# Side-chain variants of a nanobody against 8-oxo-dGTP diphosphatase

This site on the 8-oxo-dGTP diphosphatase from Cyclobacteriaceae poses a problem of mixed chemistry. Nonpolar side chains on its strands and loops lie close to lysine, arginine and acidic residues, so a binder must cover the hydrophobic surface while leaving the charges paired or hydrated. The binder examined here is a nanobody (VHH) of 119 residues.

Target sequence: MNKIIPVSCAVIFFQDKILAVRRSPQMPLAGFWEFPGGKVEKAESAQQCLQREILEELNLKIQIGNELPLSEHSYIEGITIQLIPFLAQINSGEITLLEHDKYLWLGVNELFEVNWAIADIPIVQYLKENWTELITD

Starting nanobody: EVQLVESGGGLVQPGGSLTLSCAASGSTFGIILTAWYRQAPGKKRELVAGIFDNGDTFYMDSVKGRFTISRDNAKNSVYLQMNSLRAEDTAVYYCAALRRLGLDIIDYWGQGTLVTVSS

Folding the sequences together gives this model.
Amino acid sequence: MNKIIPVSCAVIFFQDKILAVRRSPQMPLAGFWEFPGGKVEKAESAQQCLQREILEELNLKIQIGNELPLSEHSYIEGITIQLIPFLAQINSGEITLLEHDKYLWLGVNELFEVNWAIADIPIVQYLKENWTELITD
Amino acid sequence: EVQLVESGGGLVQPGGSLTLSCAASGSTFGIILTAWYRQAPGKKRELVAGIFDNGDTFYMDSVKGRFTISRDNAKNSVYLQMNSLRAEDTAVYYCAALRRLGLDIIDYWGQGTLVTVSS
Repeated sequence: MNKIIPVSCAVIFFQDKILAVRRSPQMPLAGFWEFPGGKVEKAESAQQCLQREILEELNLKIQIGNELPLSEHSYIEGITIQLIPFLAQINSGEITLLEHDKYLWLGVNELFEVNWAIADIPIVQYLKENWTELITD
Repeated sequence: EVQLVESGGGLVQPGGSLTLSCAASGSTFGIILTAWYRQAPGKKRELVAGIFDNGDTFYMDSVKGRFTISRDNAKNSVYLQMNSLRAEDTAVYYCAALRRLGLDIIDYWGQGTLVTVSS
């Protein structure tokens, strides 16, 4: 038996930079940086999940763009986490940190100047390798 | 961190019933799945049943209709009601939890409780 748990996240970009958020001291793994997002619930799409999570976490409405390569990882036998990243742009709102304690807009040469959570690292590496096609263009 | 403690194992005759309990303590925020696994002597550990944070449940085929997983949020506990037990259900039963921290997943395990189904 194999149960798949989908998790979605948003790579929000603006003017040749992407948005990173830092986990607050009240959160587990405090001080690590991540892309915002969450677990896709039953009866919602990955895109609906992102709209909900980004509004809850940052008070933003976003336009969701291309899906980036998904990855799968089996942390325990029979359970697979499916991570689904999307490019996104802000439609409206001002960043309000409702769960995180800091944010940064990172350009390509700044990506590894922060301590990323482990699950986010493959996404960051993919962005660095494909930056012109994904973020600059 | 999360600590998981199983209880309720023991010796039971075929056709009998047992209720296993998994009590969670510590930093339980962010648990998205609690599951029961079992490992019989000389066999690989296998997924038996699980319950998601939204209440959805699932079962391996051989236990459907006999086992029921449930949760009591007030006690931070998950239960496995095992009915119509068979000799092949003999195993050490483990509680496992998956905790989501941002995009990271951390797995936690209890020490196990022995269930023996024997005449």

All structures and outcomes are computational predictions, and none comes from an assay. Residues are numbered sequentially along each chain, not by an antibody scheme. Each trial makes one edit to the incumbent, the best design so far, and is judged against it. Only edits that improve on the incumbent are carried forward.

## The middle of CDR3

Trial 1 makes the edit p.Leu103Phe, replacing a leucine that rests against target Cys9, Leu83 and Asp120. The predicted outcome for binding is a large decline. The variant cannot be placed reliably on the target, so its contacts are unknown, but the space that holds leucine may be too tight for a ring.

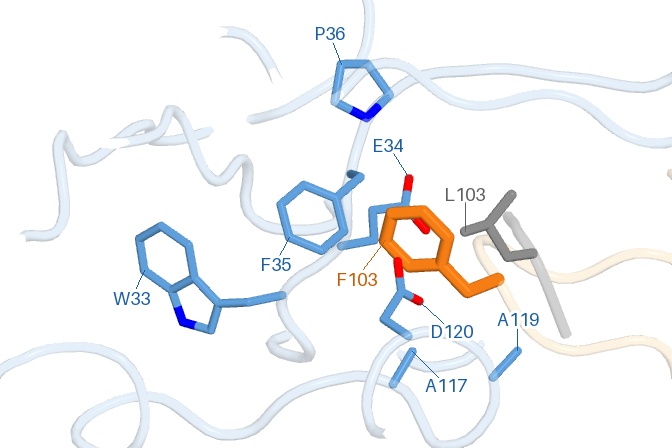
The edit p.Leu103Phe, overlaid on the earlier pose near target Glu34, Phe35 and Asp120, with the old side chain gray, the new one orange and target residues blue. In every panel, a dashed line is a polar contact in that particular model; only those that persist from model to model count as bonds in the text.

In trial 2, p.Ile105Gly alters a residue that lies against target Tyr75 and Ile81. The edit is predicted to render the binder far less sticky toward the target. No dependable complex emerges. Glycine removes the hydrophobic side chain and makes the backbone more flexible, and either effect could contribute.

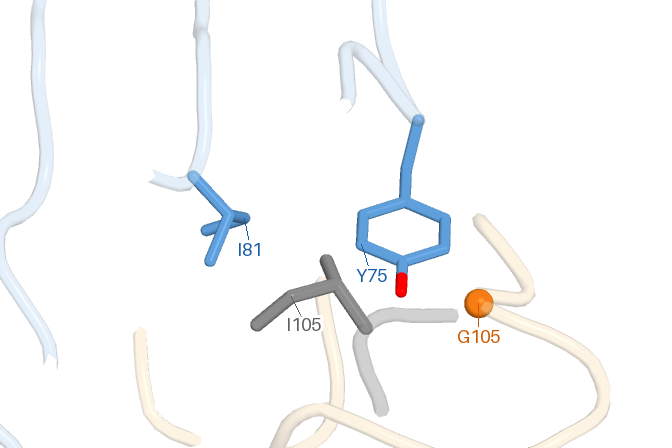
The edit p.Ile105Gly beside target Tyr75 and Ile81.

Trial 3 introduces p.Asp104Ser. The aspartate touches target Ala119 and hydrogen-bonds to its backbone, while sitting near the like charge of target Asp120. As modelled, the edit is a loss for binding. The new arrangement is uncertain, but the carboxylate's hydrogen bond may be worth more than any relief from repulsion.

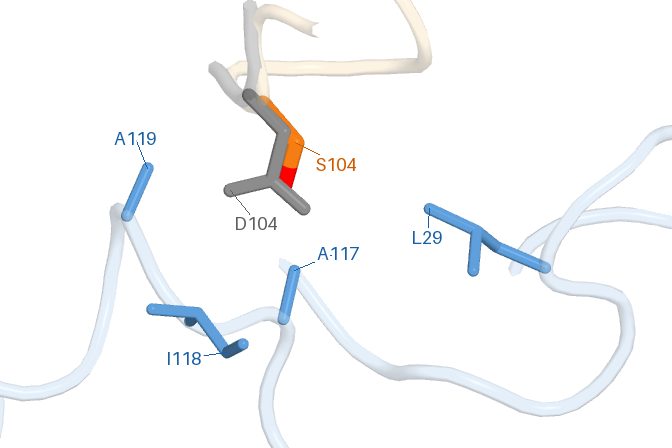
The edit p.Asp104Ser near target Ala117, Ile118 and Ala119.

Trial 4, p.Gly102Ile, changes a glycine that only grazes target Arg23 and Glu34. The computed outcome is a steep decline in binding. The variant has no well-defined placement. A branched side chain may lack room here, or the loop may need a backbone shape that glycine adopts more easily.

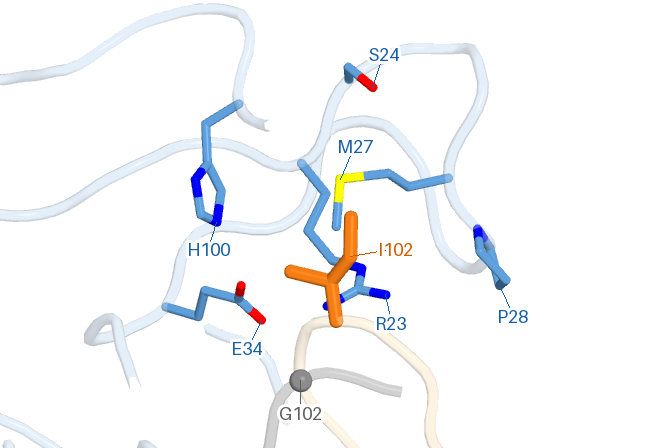
The edit p.Gly102Ile, overlaid on the earlier pose near target Arg23, Met27 and Glu34.

In trial 5, p.Leu101Ile replaces a leucine lying against Pro28 and Leu29 in a target loop. The edit makes the binder much stickier in the prediction, and this variant becomes the incumbent. Ile101 keeps the Pro28 contact, trades Leu29 for target Arg23, and hydrogen-bonds to that arginine through its own backbone. Branching closer to the main chain probably seats this part of CDR3 better against Arg23.

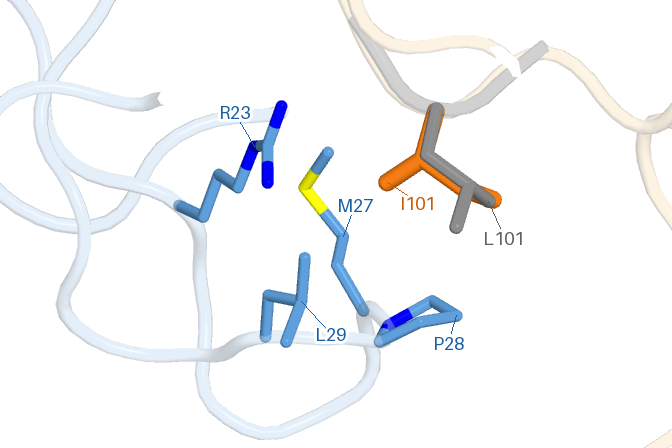
The edit p.Leu101Ile with target Arg23, Met27, Pro28 and Leu29.

## The charged edge at CDR2

Trial 6 applies p.Asp56Glu. The aspartate forms a salt bridge with target Lys42 in the starting design, but only brushes it in the incumbent. The edit is a predicted gain for binding and is carried forward alongside Ile101. Glu56 makes marginal contact with target Lys3 and Lys42. Its longer reach may place the negative charge more favorably near both lysines, although such light contacts do not establish the cause.

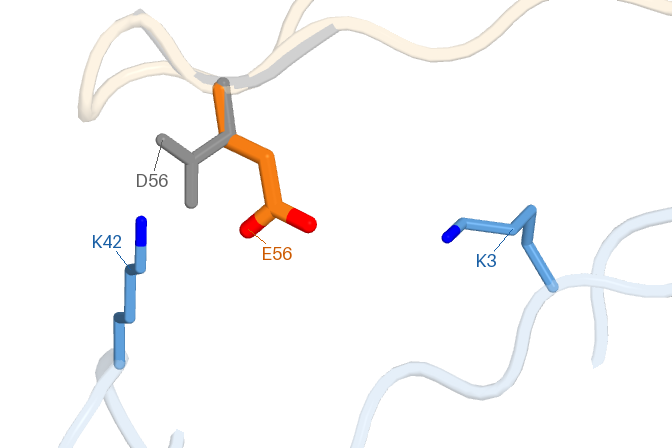
The edit p.Asp56Glu with target Lys3 and Lys42.

Trial 7, p.Asn54Asp, changes a residue at the fringe of target Glu41 and Lys42. The expected outcome for binding is essentially no change, so Asn54 stays. The new aspartate lies near the like charge of Glu41, a repulsion perhaps softened by solvent or nearby lysines.

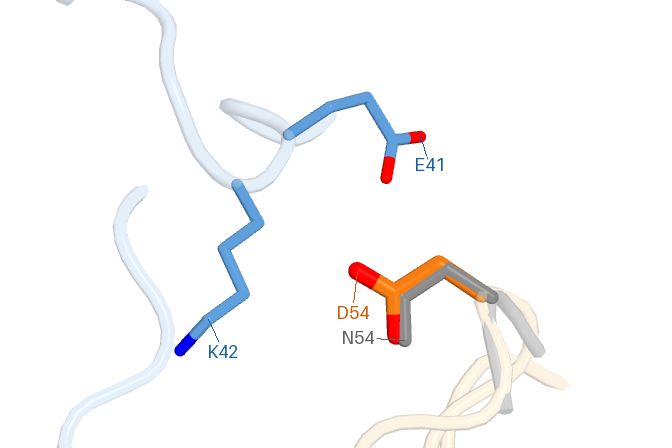
The edit p.Asn54Asp with target Glu41 and Lys42.

## Packing positions in CDR3 and CDR2

In trial 8, p.Leu98Phe replaces a CDR3 leucine that contacts both Ile76 and Ile79 of the target. The modelled binder becomes far less sticky. Phe98 retains only Ile76, while binder Ile105 loses target Tyr75 and binder Asp104 is no longer close to target Asp120. The ring appears to disturb the seating of the wider loop.

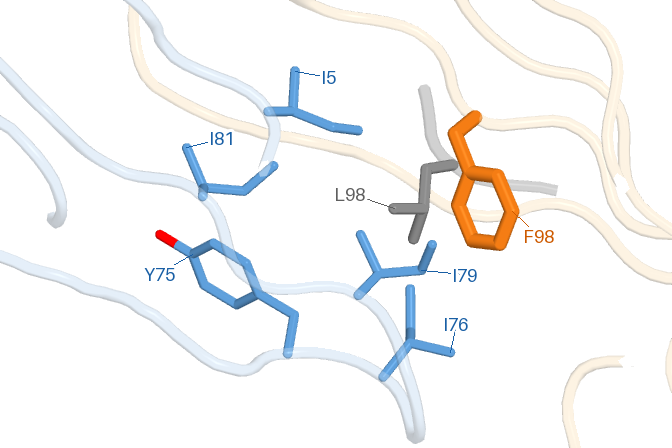
The edit p.Leu98Phe among target Tyr75, Ile76, Ile79 and Ile81.

Trial 9 makes the edit p.Leu103Tyr at the leucine that meets target Cys9, Leu83 and Asp120. By computation, this is a heavy loss for binding, and no trustworthy bound structure results. Since phenylalanine fares similarly, aromatic bulk is a likelier cause than the hydroxyl group.

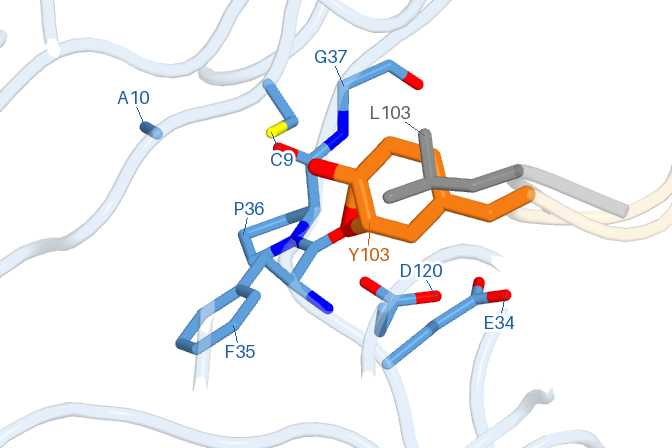
The edit p.Leu103Tyr near target Cys9, Glu34, Phe35 and Asp120.

Trial 10, p.Phe58Trp, enlarges a CDR2 ring that lies on target Met1 and Lys3. Predicted binding is about the same, and the edit is not kept. Trp58 holds both contacts. Elsewhere, binder Leu33 gains target Ile5, while binder Leu47 and Leu98 lose target Ile79. These shifts may roughly cancel.

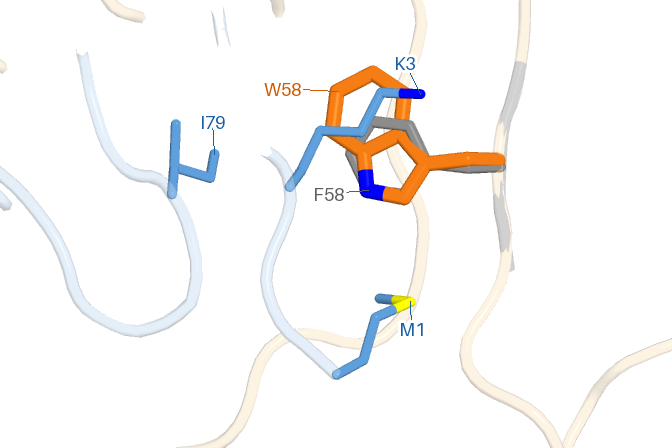
The edit p.Phe58Trp with target Met1, Lys3 and Ile79.

## The CDR3 arginines

In trial 11, p.Arg100Thr replaces an arginine that reaches Val7 and Gly38 on the target's strands. The edit is expected to leave the binder much less sticky. Thr100 has no persistent partner. Target Arg23 also loses its hydrogen bond to binder Ile101 and its salt bridge with binder Asp104, which in turn no longer sits near target Asp120. Threonine seems too short to take the arginine's place.

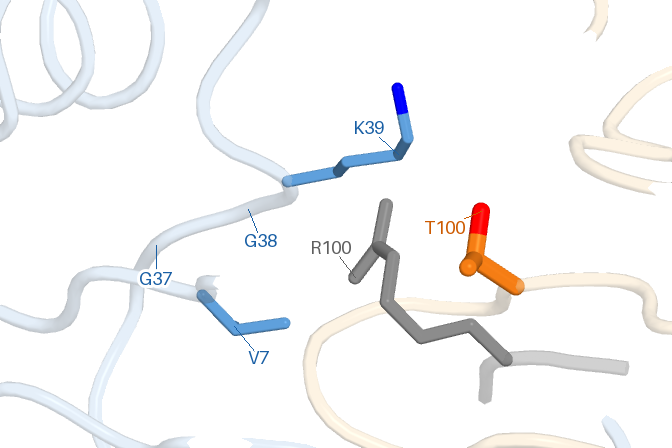
The edit p.Arg100Thr with target Val7, Gly37, Gly38 and Lys39.

Trial 12, p.Arg100Ala, edits the same arginine, again starting from its contacts with target Val7 and Gly38. This is a large predicted loss for binding. Ala100 likewise makes no lasting contact, although the neighboring interactions survive. The common cause is therefore probably the loss of the arginine's own contribution. Neither variant separates its length from its charge.

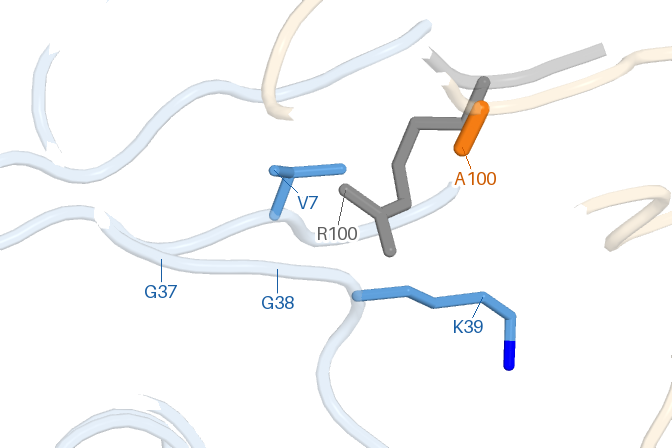
The edit p.Arg100Ala with target Val7, Gly37, Gly38 and Lys39.

Trial 13 introduces p.Arg99Gln, where the arginine leans on target Pro28. The computed outcome for binding is an improvement, and Gln99 joins Ile101 and Glu56 in the incumbent. Glutamine only skims Pro28, so the contacts do not explain the gain. One possibility is that a smaller, neutral residue is easier to accommodate beside binder Arg100.

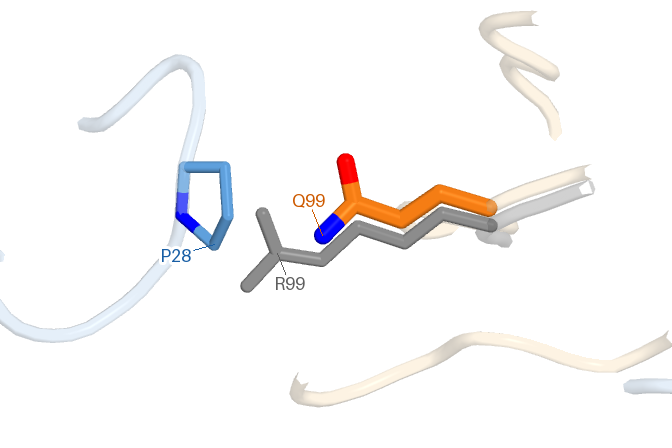
The edit p.Arg99Gln beside target Pro28.

## Positions facing target Met1, Ile79 and Arg23

In trial 14, p.Tyr59Trp changes a CDR2 residue that scarcely reaches target Met1. In the prediction, the binder is neither appreciably more nor less sticky, and Tyr59 remains. Tryptophan makes the same glancing contact, which suggests that this position lies at the margin of the interface.

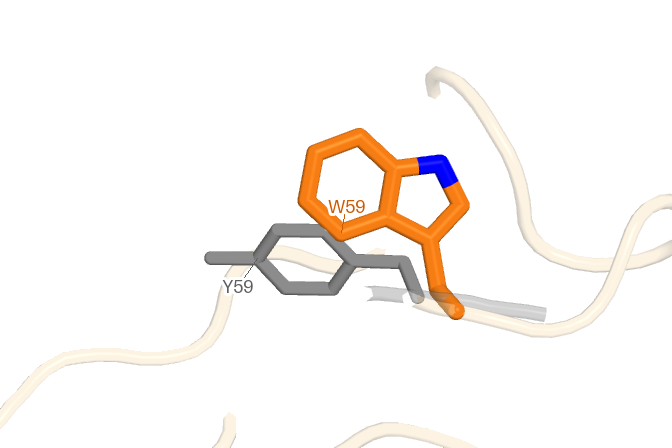
The edit p.Tyr59Trp, with no target residue close enough to be drawn.

Trial 15 applies p.Leu33Tyr to a CDR1 leucine in contact with target Ile79. The edit is a major loss for modelled binding. The variant's position on the target is unresolved, but a larger ring with a polar tip plausibly fits this aliphatic patch poorly.

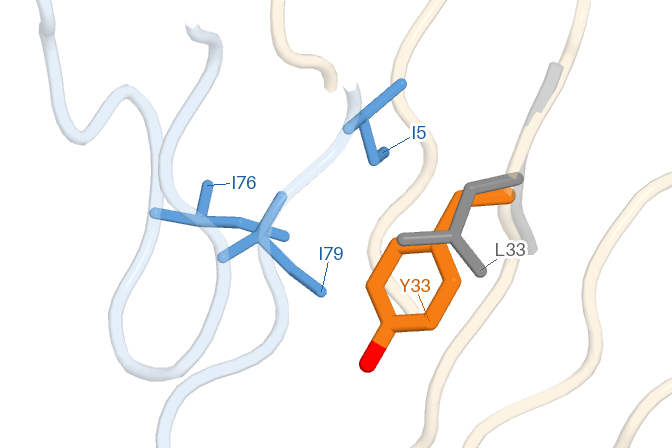
The edit p.Leu33Tyr near target Ile5, Ile76 and Ile79.

Trial 16, p.Ile101Tyr, replaces the isoleucine that sits against target Arg23 and Pro28 and makes a backbone hydrogen bond to Arg23. The predicted outcome is a sharp decline in binding. Tyr101 preserves that bond and the Pro28 contact but no longer packs against Arg23, and binder Arg100 loses target Val7. The hydrogen bond alone thus seems insufficient: of leucine, isoleucine and tyrosine, only the favored isoleucine also packs against Arg23.

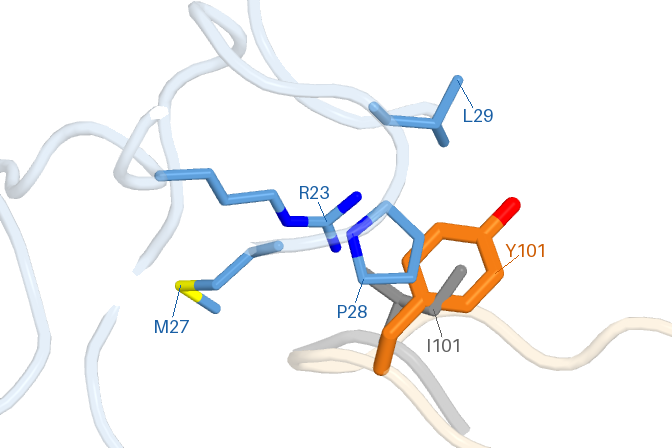
The edit p.Ile101Tyr with target Arg23, Met27, Pro28 and Leu29.

## The interface as a whole

The best design of the series carries p.Asp56Glu, p.Arg99Gln and p.Leu101Ile. It ranks far above the start in predicted binding, and its interface is modelled with confidence.

Final nanobody: EVQLVESGGGLVQPGGSLTLSCAASGSTFGIILTAWYRQAPGKKRELVAGIFDNGETFYMDSVKGRFTISRDNAKNSVYLQMNSLRAEDTAVYYCAALQRIGLDIIDYWGQGTLVTVSS

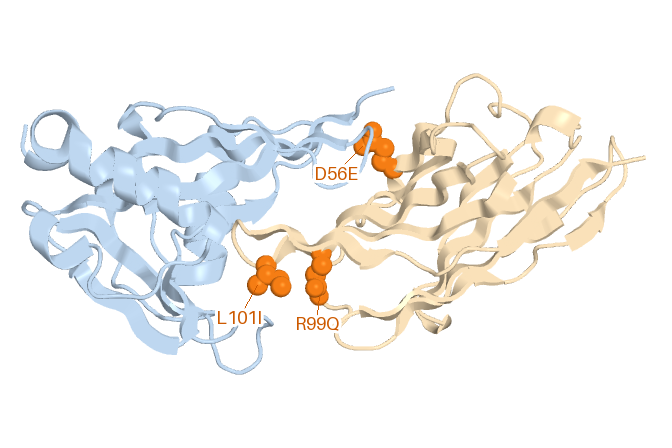
The whole final complex, with the target pale blue, the binder pale orange and side chains that differ from the start as orange spheres.

The predictions favor a binder whose interface is carried largely by a closely fitted CDR3. Aliphatic side chains suit its packing positions: Leu98 against target Ile76 and Ile79, Ile101 against Arg23 and Pro28, Leu103 against Cys9 and Leu83, and Ile105 against Tyr75 and Ile81. In CDR1, Leu33 adds contact with target Ile79. The favored CDR3 also has a long arginine at 100, glycine at 102, and an aspartate at 104 that engages target Arg23 and the Ala119 backbone.

Around this core, the predictions prefer glutamate to aspartate at binder position 56 and glutamine to arginine at 99, and they tolerate the conservative edits at 54, 58 and 59. They argue against aromatic rings at 33, 98, 101 and 103, added bulk at 102, and shortened side chains at 100, 104 and 105.